# Side-chain replacements in a nanobody against a bacterial acetyltransferase

The starting design is a 118-residue nanobody set against a mostly loop-built surface of a bacterial acetyltransferase. All structures and binding effects described here are computed, and none is measured.

Target: MTEQEKAEAGLLYNPNNTTEMAAYRFKIQDAIYEYNKLRPSQVQERRDFLAKIFGKIGKNCNILPPFKCDYGFRIEVGENFFANYNFIILDGNYCRFGDNVWIAPNVSILSAGHPLDVQDRIDGWEYAFPVTVGNNVWIGGSVTIIGGVTIGDNAVIAAGSVVIRDVPADTLVAGNPARVIRKITAEDRKKYQWAEQDRKE

Starting design: QVQLVEYGGGSVQAGGYLRLSCVASGSILGIVAMGWYRQAPGKERELVASIVTGDQTFYADSVKGRFTISRDNAKNTVYLQMNSLKPEDTAVYYCAAIDRDRFYYSYWGQGTQVTVSS

This is the structural model for those sequences.
């Protein structure tokens, strides 16, 4: 098995002892260095750049620099994806996002990790598990999501949360570790004040 | 604690089929991967197939096109459909699971014998 096959199979893999994975990682990191030199106003150029790197990219994708990732081809985003400053994806396995996903600043998606055994860490072993984010999800600032987590449609992840478990659809979660606060319902429309001119006409 | 129990082993003639199932119980919310390994006499245990979160699957080259892994989340069960069986497939088949909540620790079932006669 190749190290890439091991990673995708959910096995321990070593991304540092093969020239192919290491070279590809540098190629993408160098490309992302160039991406981060594009100006924010170069909206179309930035999307076209990421379209060459990401495995899938929907229309109107907008990721504000700086952005960081390792491989790129394991990143899949849907329509109208938005990420604010300092978005980081360690895409040792697939990181998949649906449509209308909004990412606040300083969010980290950490699909990869290291074993607890000291010698295995010294030897460079890693594991990586997919992260899947559904449609219409809002991820608050300074959120960390670890590998193997699935986030259901319409969920909201409060700022500062550390997500180590799946998040059900239509659910607000918060904390470290993140826990279910409650379901999001139509009653939530009543929690906010509207300027009179913005109410229904 | 995760417990894994395998079902469906047995004897079959070459060209036949078997379906293995693995039922997970206990503290299973953190499971991020399940898979099937096999060990023939005198050989090392080898990965046959795995399924990880997001329904991403892997197959060993020796079984591609013949074996299919799947899961039923409502039943906490993973299946291995084994078609076109060969004598080389004779082994003890083990279910394994990886638990995110226990730092990706691996749990193993007791194993089930599969015997393919020529």
């Amino acid at each position: 098995m190749t190290e890439q096959e091991k990673a995708e199979a959910g096995l321990l893999y070593n991304p540092n002892n093969t020239t192919e994975m290491a070279a590809y990682r540098f190629k993408i990191q160098d490309a992302i260095y160039e991406y981060n030199k594009l100006r924010p106003s170069q909206v179309q150029e930035r999307r076209d750049f990421l379209a060459k790197i990401f495995g899938k990219i929907g229309k109107n994708c907008n990721i504000l620099p700086p952005f960081k990732c390792d491989y790129g081809f394991r990143i899949e985003v849907g329509e109208n994806f938005f990420a604010n400053y300092n978005f980081i994806i360690l895409d040792g396995n697939y990181c998949r996002f649906g449509d209308n996903v909004w990412i606040a600043p300083n969010v980290s998606i950490l699909s990869a990790g290291h074993p607890l055994d000291v010698q295995d860490r010294i030897d460079g072993w890693e594991y990586a598990f997919p992260v899947t984010v559904g449609n219409n999800v809002w991820i608050g600032g300074s959120v960390t999501i670890i590998g193997g987590v699935t986030i259901g449609d319409n969920a909201v992840i409060a700022a500062g949360s550390v997500v180590i478990r799946d998040v059900p659809a239509d659910t607000l979660v918060a904390g470290n570790p993140a826990r279910v606060i409650r379901k999001i319902t139509a009653e939530d429309r009543k929690k906010y004040q509207w300027a009179e001119q913005d109410r229904k006409e | 604690q995760v417990q894994l129990v395998e079902y469906g082993g047995g004897s079959v003639q070459a060209g036949g089929y078997l379906r293995l199932s693995c039922v997970a119980s206990g503290s299973i919310l953190g499971i991020v991967a399940m898979g099937w390994y096999r060990q023939a006499p005198g050989k090392e245990r080898e990965l046959v197939a795995s399924i990880v979160t997001g329904d991403q699957t892997f197959y060993a080259d020796s079984v591609k096109g013949r074996f299919t892994i799947s899961r039923d989340n409502a039943k906490n069960t993973v299946y291995l459909q084994m078609n076109s069986l060969k004598p080389e497939d004779t082994a003890v088949y083990y279910c394994a699971a990886i638990d995110r909540d226990r730092f990706y620790y691996s749990y193993w079932g007791q194993g089930t014998q599969v015997t393919v006669s020529s």

Numbering is sequential along each chain and follows no antibody scheme. The binder's CDR2 and framework residue L47 lie against the target's N-terminal segment, with CDR2 also reaching N93, Y94, P130 and G148. Binder residues V32, I98 and Y104 gather around target F129, while R100 and D101 form salt bridges with target D166 and R165, respectively. This design is the first lead, and each mutant is built on and compared with the current lead.

## F58→K

F58→K in CDR2 ranks about the same, so the current lead stays. The phenylalanine rests on target M1, E5 and A9. Lysine keeps A9 and forms a salt bridge with target E8, which may offset the lost packing.

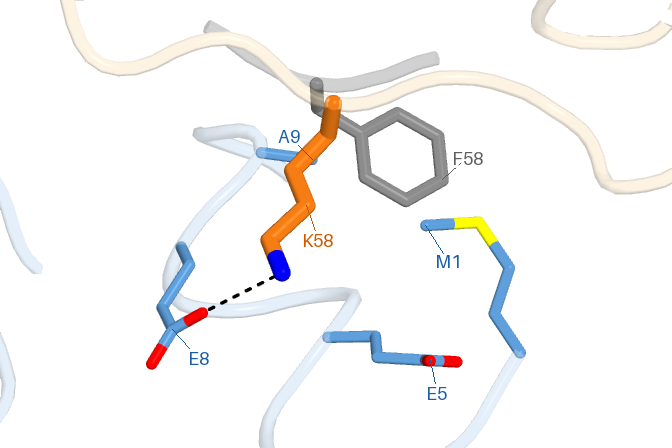
F58→K near target M1, E5, E8 and A9, with the old side chain gray, the new one orange and target residues blue. Dashes in these pictures mark polar contacts in a single prediction; the text goes by what most predictions agree on, which may be fewer bonds.

## V52→P

V52→P in CDR2 is predicted to bind far worse and is dropped. Valine packs against target P130, whereas the mutant yields no reliable bound arrangement. Proline restricts the backbone and lacks an amide hydrogen, so it may distort the loop.

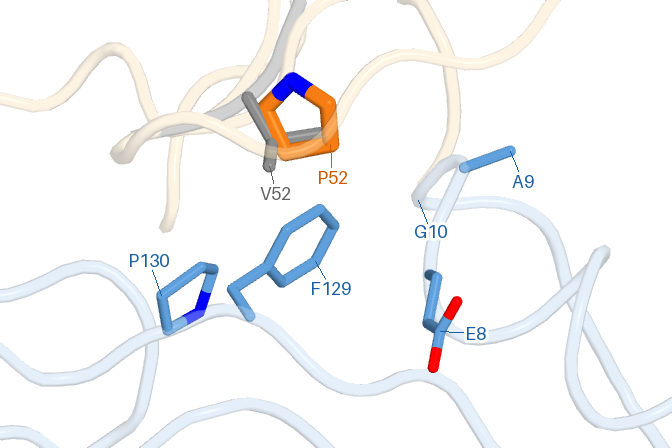
V52→P near target A9, F129 and P130.

## A33→S

A33→S in CDR1 ranks better and becomes the current lead. Alanine only grazes target F129, and serine only grazes F129 and A9. Nearby, binder V52 gains packing on F129 and Y104 gains hydrogen bonds to the backbone of target G10 and L12, although R100 loses its bond to target G148. The benefit therefore seems indirect.

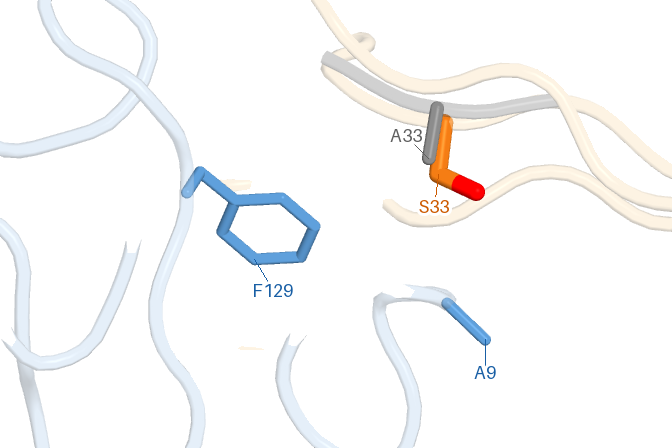
A33→S near target A9 and F129.

## V32→M

V32→M in CDR1 leaves predicted binding essentially unchanged and is not kept. Methionine covers target F129 and G148 as valine does, suggesting that a longer nonpolar chain fits if it is flexible.

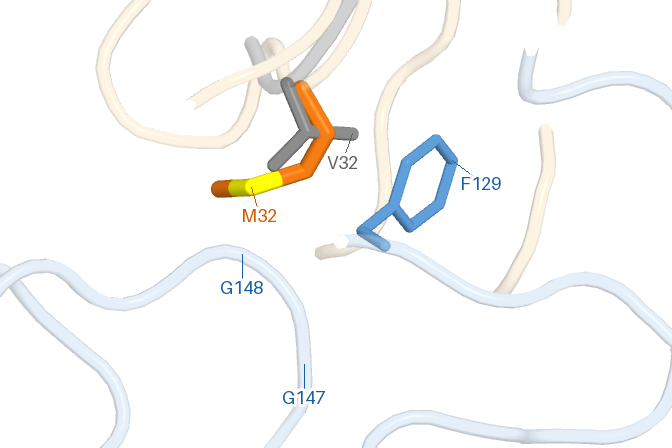
V32→M near target F129, G147 and G148.

## F103→R

F103→R in CDR3 is predicted to diminish binding sharply and is discarded. Both side chains touch target L116, but a charged group is probably a poor partner for leucine. Binder Y104 also loses its hydrogen bonds to target G10 and L12, and binder R100 comes close to the like-charged target R165.

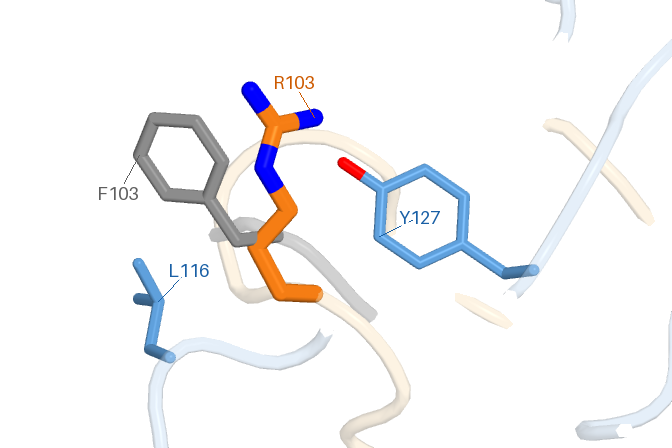
F103→R near target L116 and Y127.

## Y104→T

With Y104→T in CDR3, the design ranks far worse, and the current lead stands. Tyrosine packs on target L11, L12, Y127 and F129 and hydrogen-bonds to the backbone of G10 and L12. Threonine retains only Y127 and appears too short to span the site.

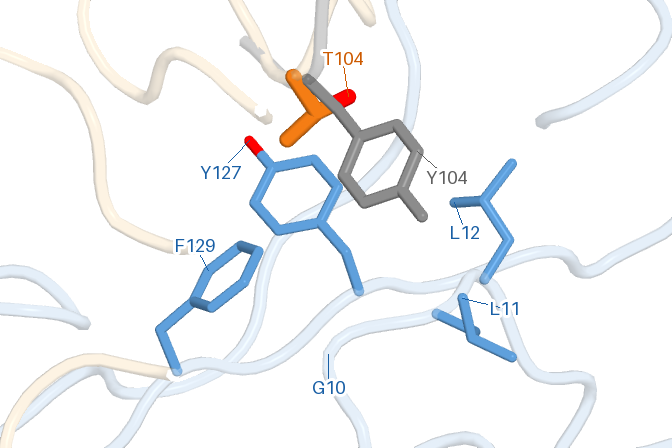
Y104→T near target G10, L11, L12, Y127 and F129.

## F58→L

F58→L is predicted to bind worse and is set aside. Leucine still meets target M1 and A9, but binder L47 loses target L11, and binder S50 loses its hydrogen bond to the A9 backbone. Leucine may support these neighbors less well than the ring, without the compensating salt bridge that lysine offers.

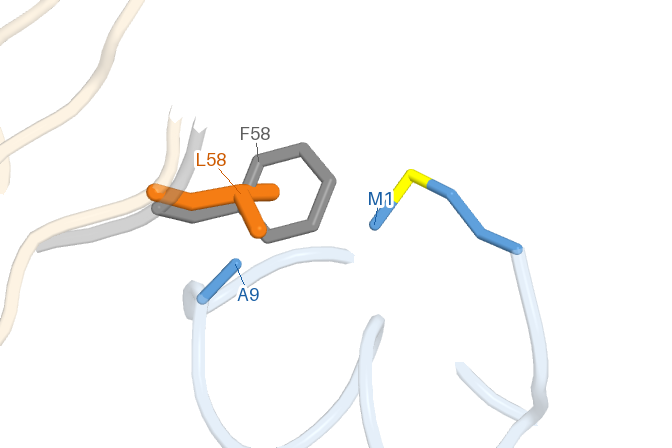
F58→L near target M1 and A9.

## I98→P

I98→P in CDR3 ranks far worse and is not adopted. Proline touches target F129 as isoleucine does, but binder V52 loses that ring and binder R100 approaches target R165. A backbone constraint that unsettles the surrounding packing is a plausible cause.

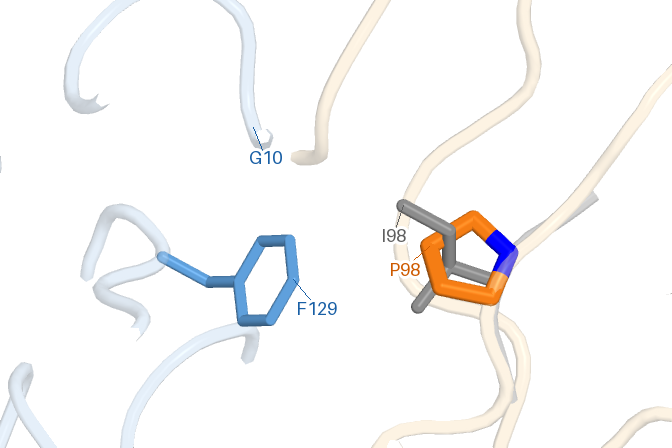
I98→P near target G10 and F129.

## D101→Y

A large drop in predicted binding follows D101→Y in CDR3, so aspartate stays. Tyrosine trades the salt bridge with target R165 for packing on I164 and R165. Binder R100 gains polar contacts with target G148 and D166 but leaves I146, and binder Y104 loses its bonds to target G10 and L12. The bulky ring may displace the loop.

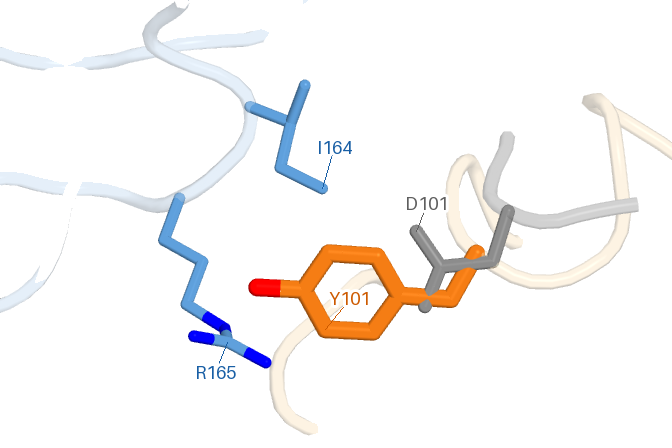
D101→Y near target I164 and R165.

## F103→W

F103→W ranks level with the current lead and is not carried forward. Tryptophan packs on target L116 just as phenylalanine does. Together with the arginine mutant, this suggests that an uncharged aromatic surface matters more than exact ring size.

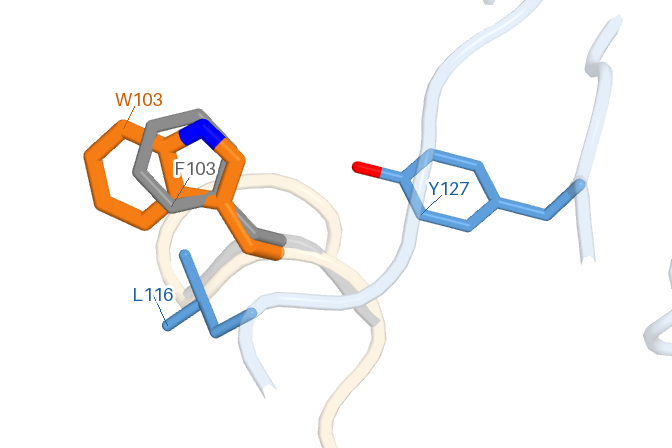
F103→W near target L116 and Y127.

## Y104→L

Y104→L is predicted to bind far worse and is dropped. Leucine holds target Y127 and F129 but loses the packing on L11 and L12 and the backbone hydrogen bonds. Binder L47 and I98 also lose target L11 and F129, respectively. As with threonine, the site appears to need tyrosine's reach and perhaps its hydroxyl.

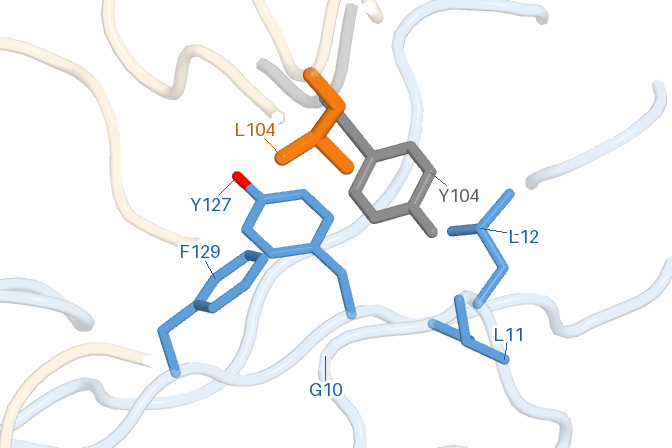
Y104→L near target G10, L11, L12, Y127 and F129.

## D101→G

D101→G makes little difference to the ranking, and the current lead is retained. The salt bridge with target R165 disappears and glycine makes no lasting contact, while binder R100 gains target F129 and the F103 backbone bonds to target Y127. The bridge thus looks dispensable, which points to bulk as tyrosine's likely problem.

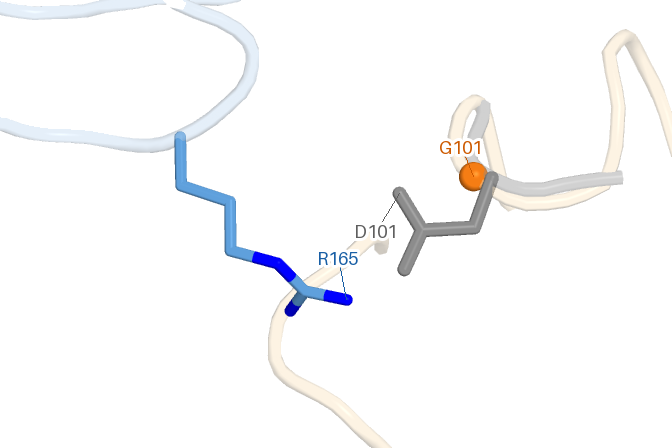
D101→G near target R165.

## T53→L

T53→L in CDR2 ranks far worse and is discarded. Both residues pack on target G148, so the contacts do not explain the loss. Leucine may be too large for such a close approach to the target backbone.

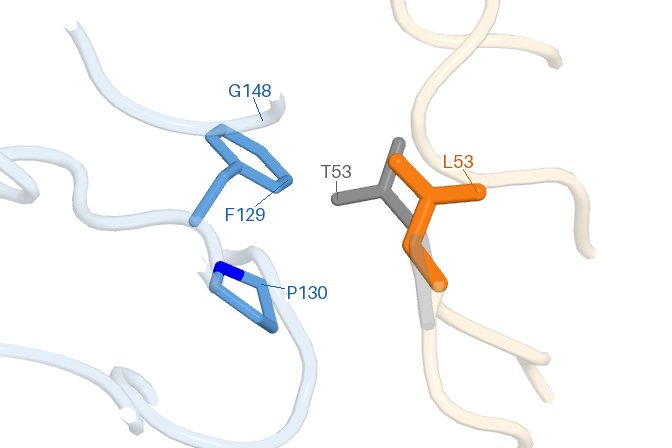
T53→L near target F129, P130 and G148.

## G54→P

G54→P in CDR2 is predicted to boost binding and joins A33→S in the current lead. Glycine scarcely reaches target strand residue T132, whereas proline packs against it, and binder V52 gains contact with target A9. The ring probably adds nonpolar surface while steadying the loop.

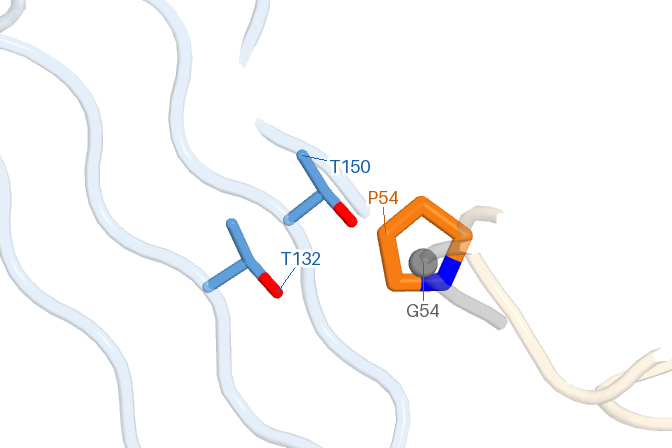
G54→P near target T132 and T150.

## V32→W

V32→W is predicted to bind far worse, so valine remains. Tryptophan keeps target F129 and G148 and adds Y127 and G147. Since methionine is tolerated, the large rigid ring may crowd the site despite touching more of it.

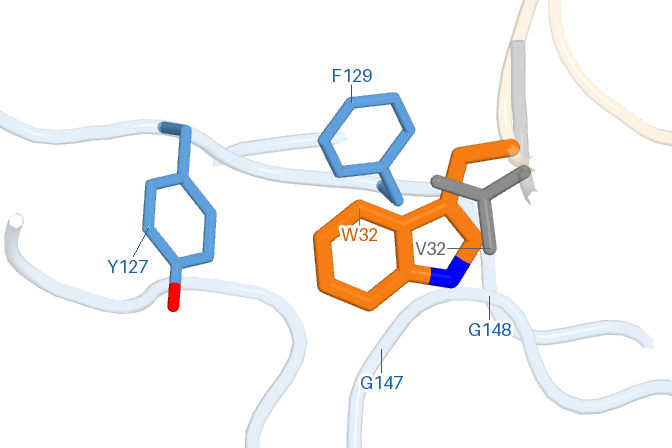
V32→W near target Y127, F129, G147 and G148.

## P54→E

P54→E ranks far worse, and proline is kept. Glutamate still packs on target T132 and adds a hydrogen bond to T150, but binder V52 loses target A9. The new bond apparently cannot repay the loss of proline's rigidity or the cost of bringing a charge into the interface.

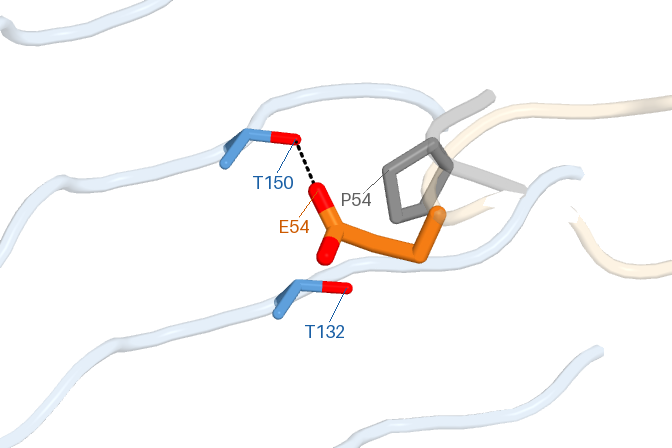
P54→E near target T132 and T150.

## V52→L

V52→L is predicted to bind better and becomes the current lead. Leucine preserves valine's packing on target A9, F129 and P130 and extends it to G10, while binder Q56 gains a hydrogen bond to target R96. The longer side chain seems to fill this space more fully, without proline's backbone restriction.

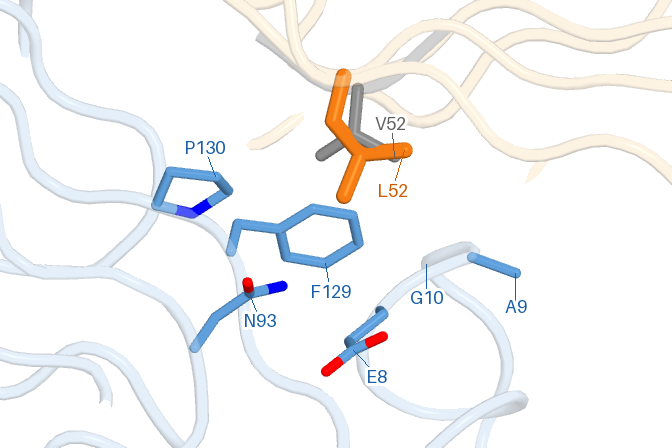
V52→L near target A9, G10, F129 and P130.

## Final design

The best design carries A33→S + V52→L + G54→P. It ranks far better than the start, and its interface is predicted with confidence. In this model, binder Y104 packs on target Y127, F129 and G147 and hydrogen-bonds to the G147 backbone, so its earlier bonds to G10 and L12 are not a fixed feature.

Final sequence: QVQLVEYGGGSVQAGGYLRLSCVASGSILGIVSMGWYRQAPGKERELVASILTPDQTFYADSVKGRFTISRDNAKNTVYLQMNSLKPEDTAVYYCAAIDRDRFYYSYWGQGTQVTVSS

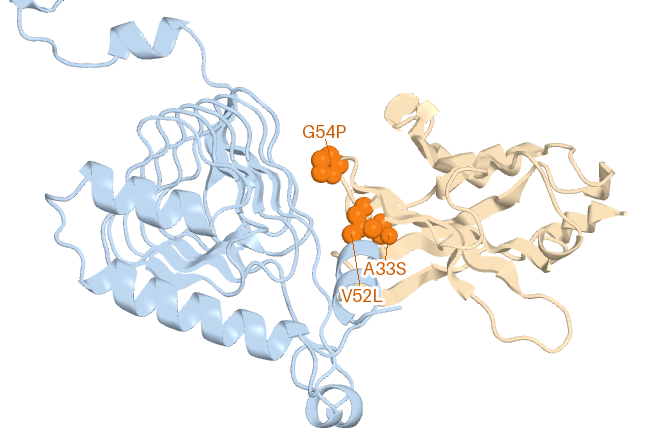
The final complex, with the target pale blue, the binder pale orange and side chains that differ from the start as orange spheres.

## What the target wants

The predictions favor close nonpolar packing around target F129, supplied by binder V32, L52, I98 and Y104. They prefer tyrosine at 104, leucine at 52 and valine or methionine at 32, with serine beside it at 33. Elsewhere they favor threonine at 53, proline at 54 against target T132, and an aromatic ring at 103 against target L116. Position 58 accepts phenylalanine or a lysine that pairs with target E8. Binder S50, Q56 and R100 provide polar contacts but are untested, and the D101 salt bridge appears optional.

The predictions disfavor proline at 52 or 98, bulky rings at 32 or 101, leucine at 53 or 58, glutamate at 54, arginine at 103 and smaller side chains at 104. Added contacts alone do not ensure better predicted binding, and they seem to help only when the side chain fits the space and suits its loop.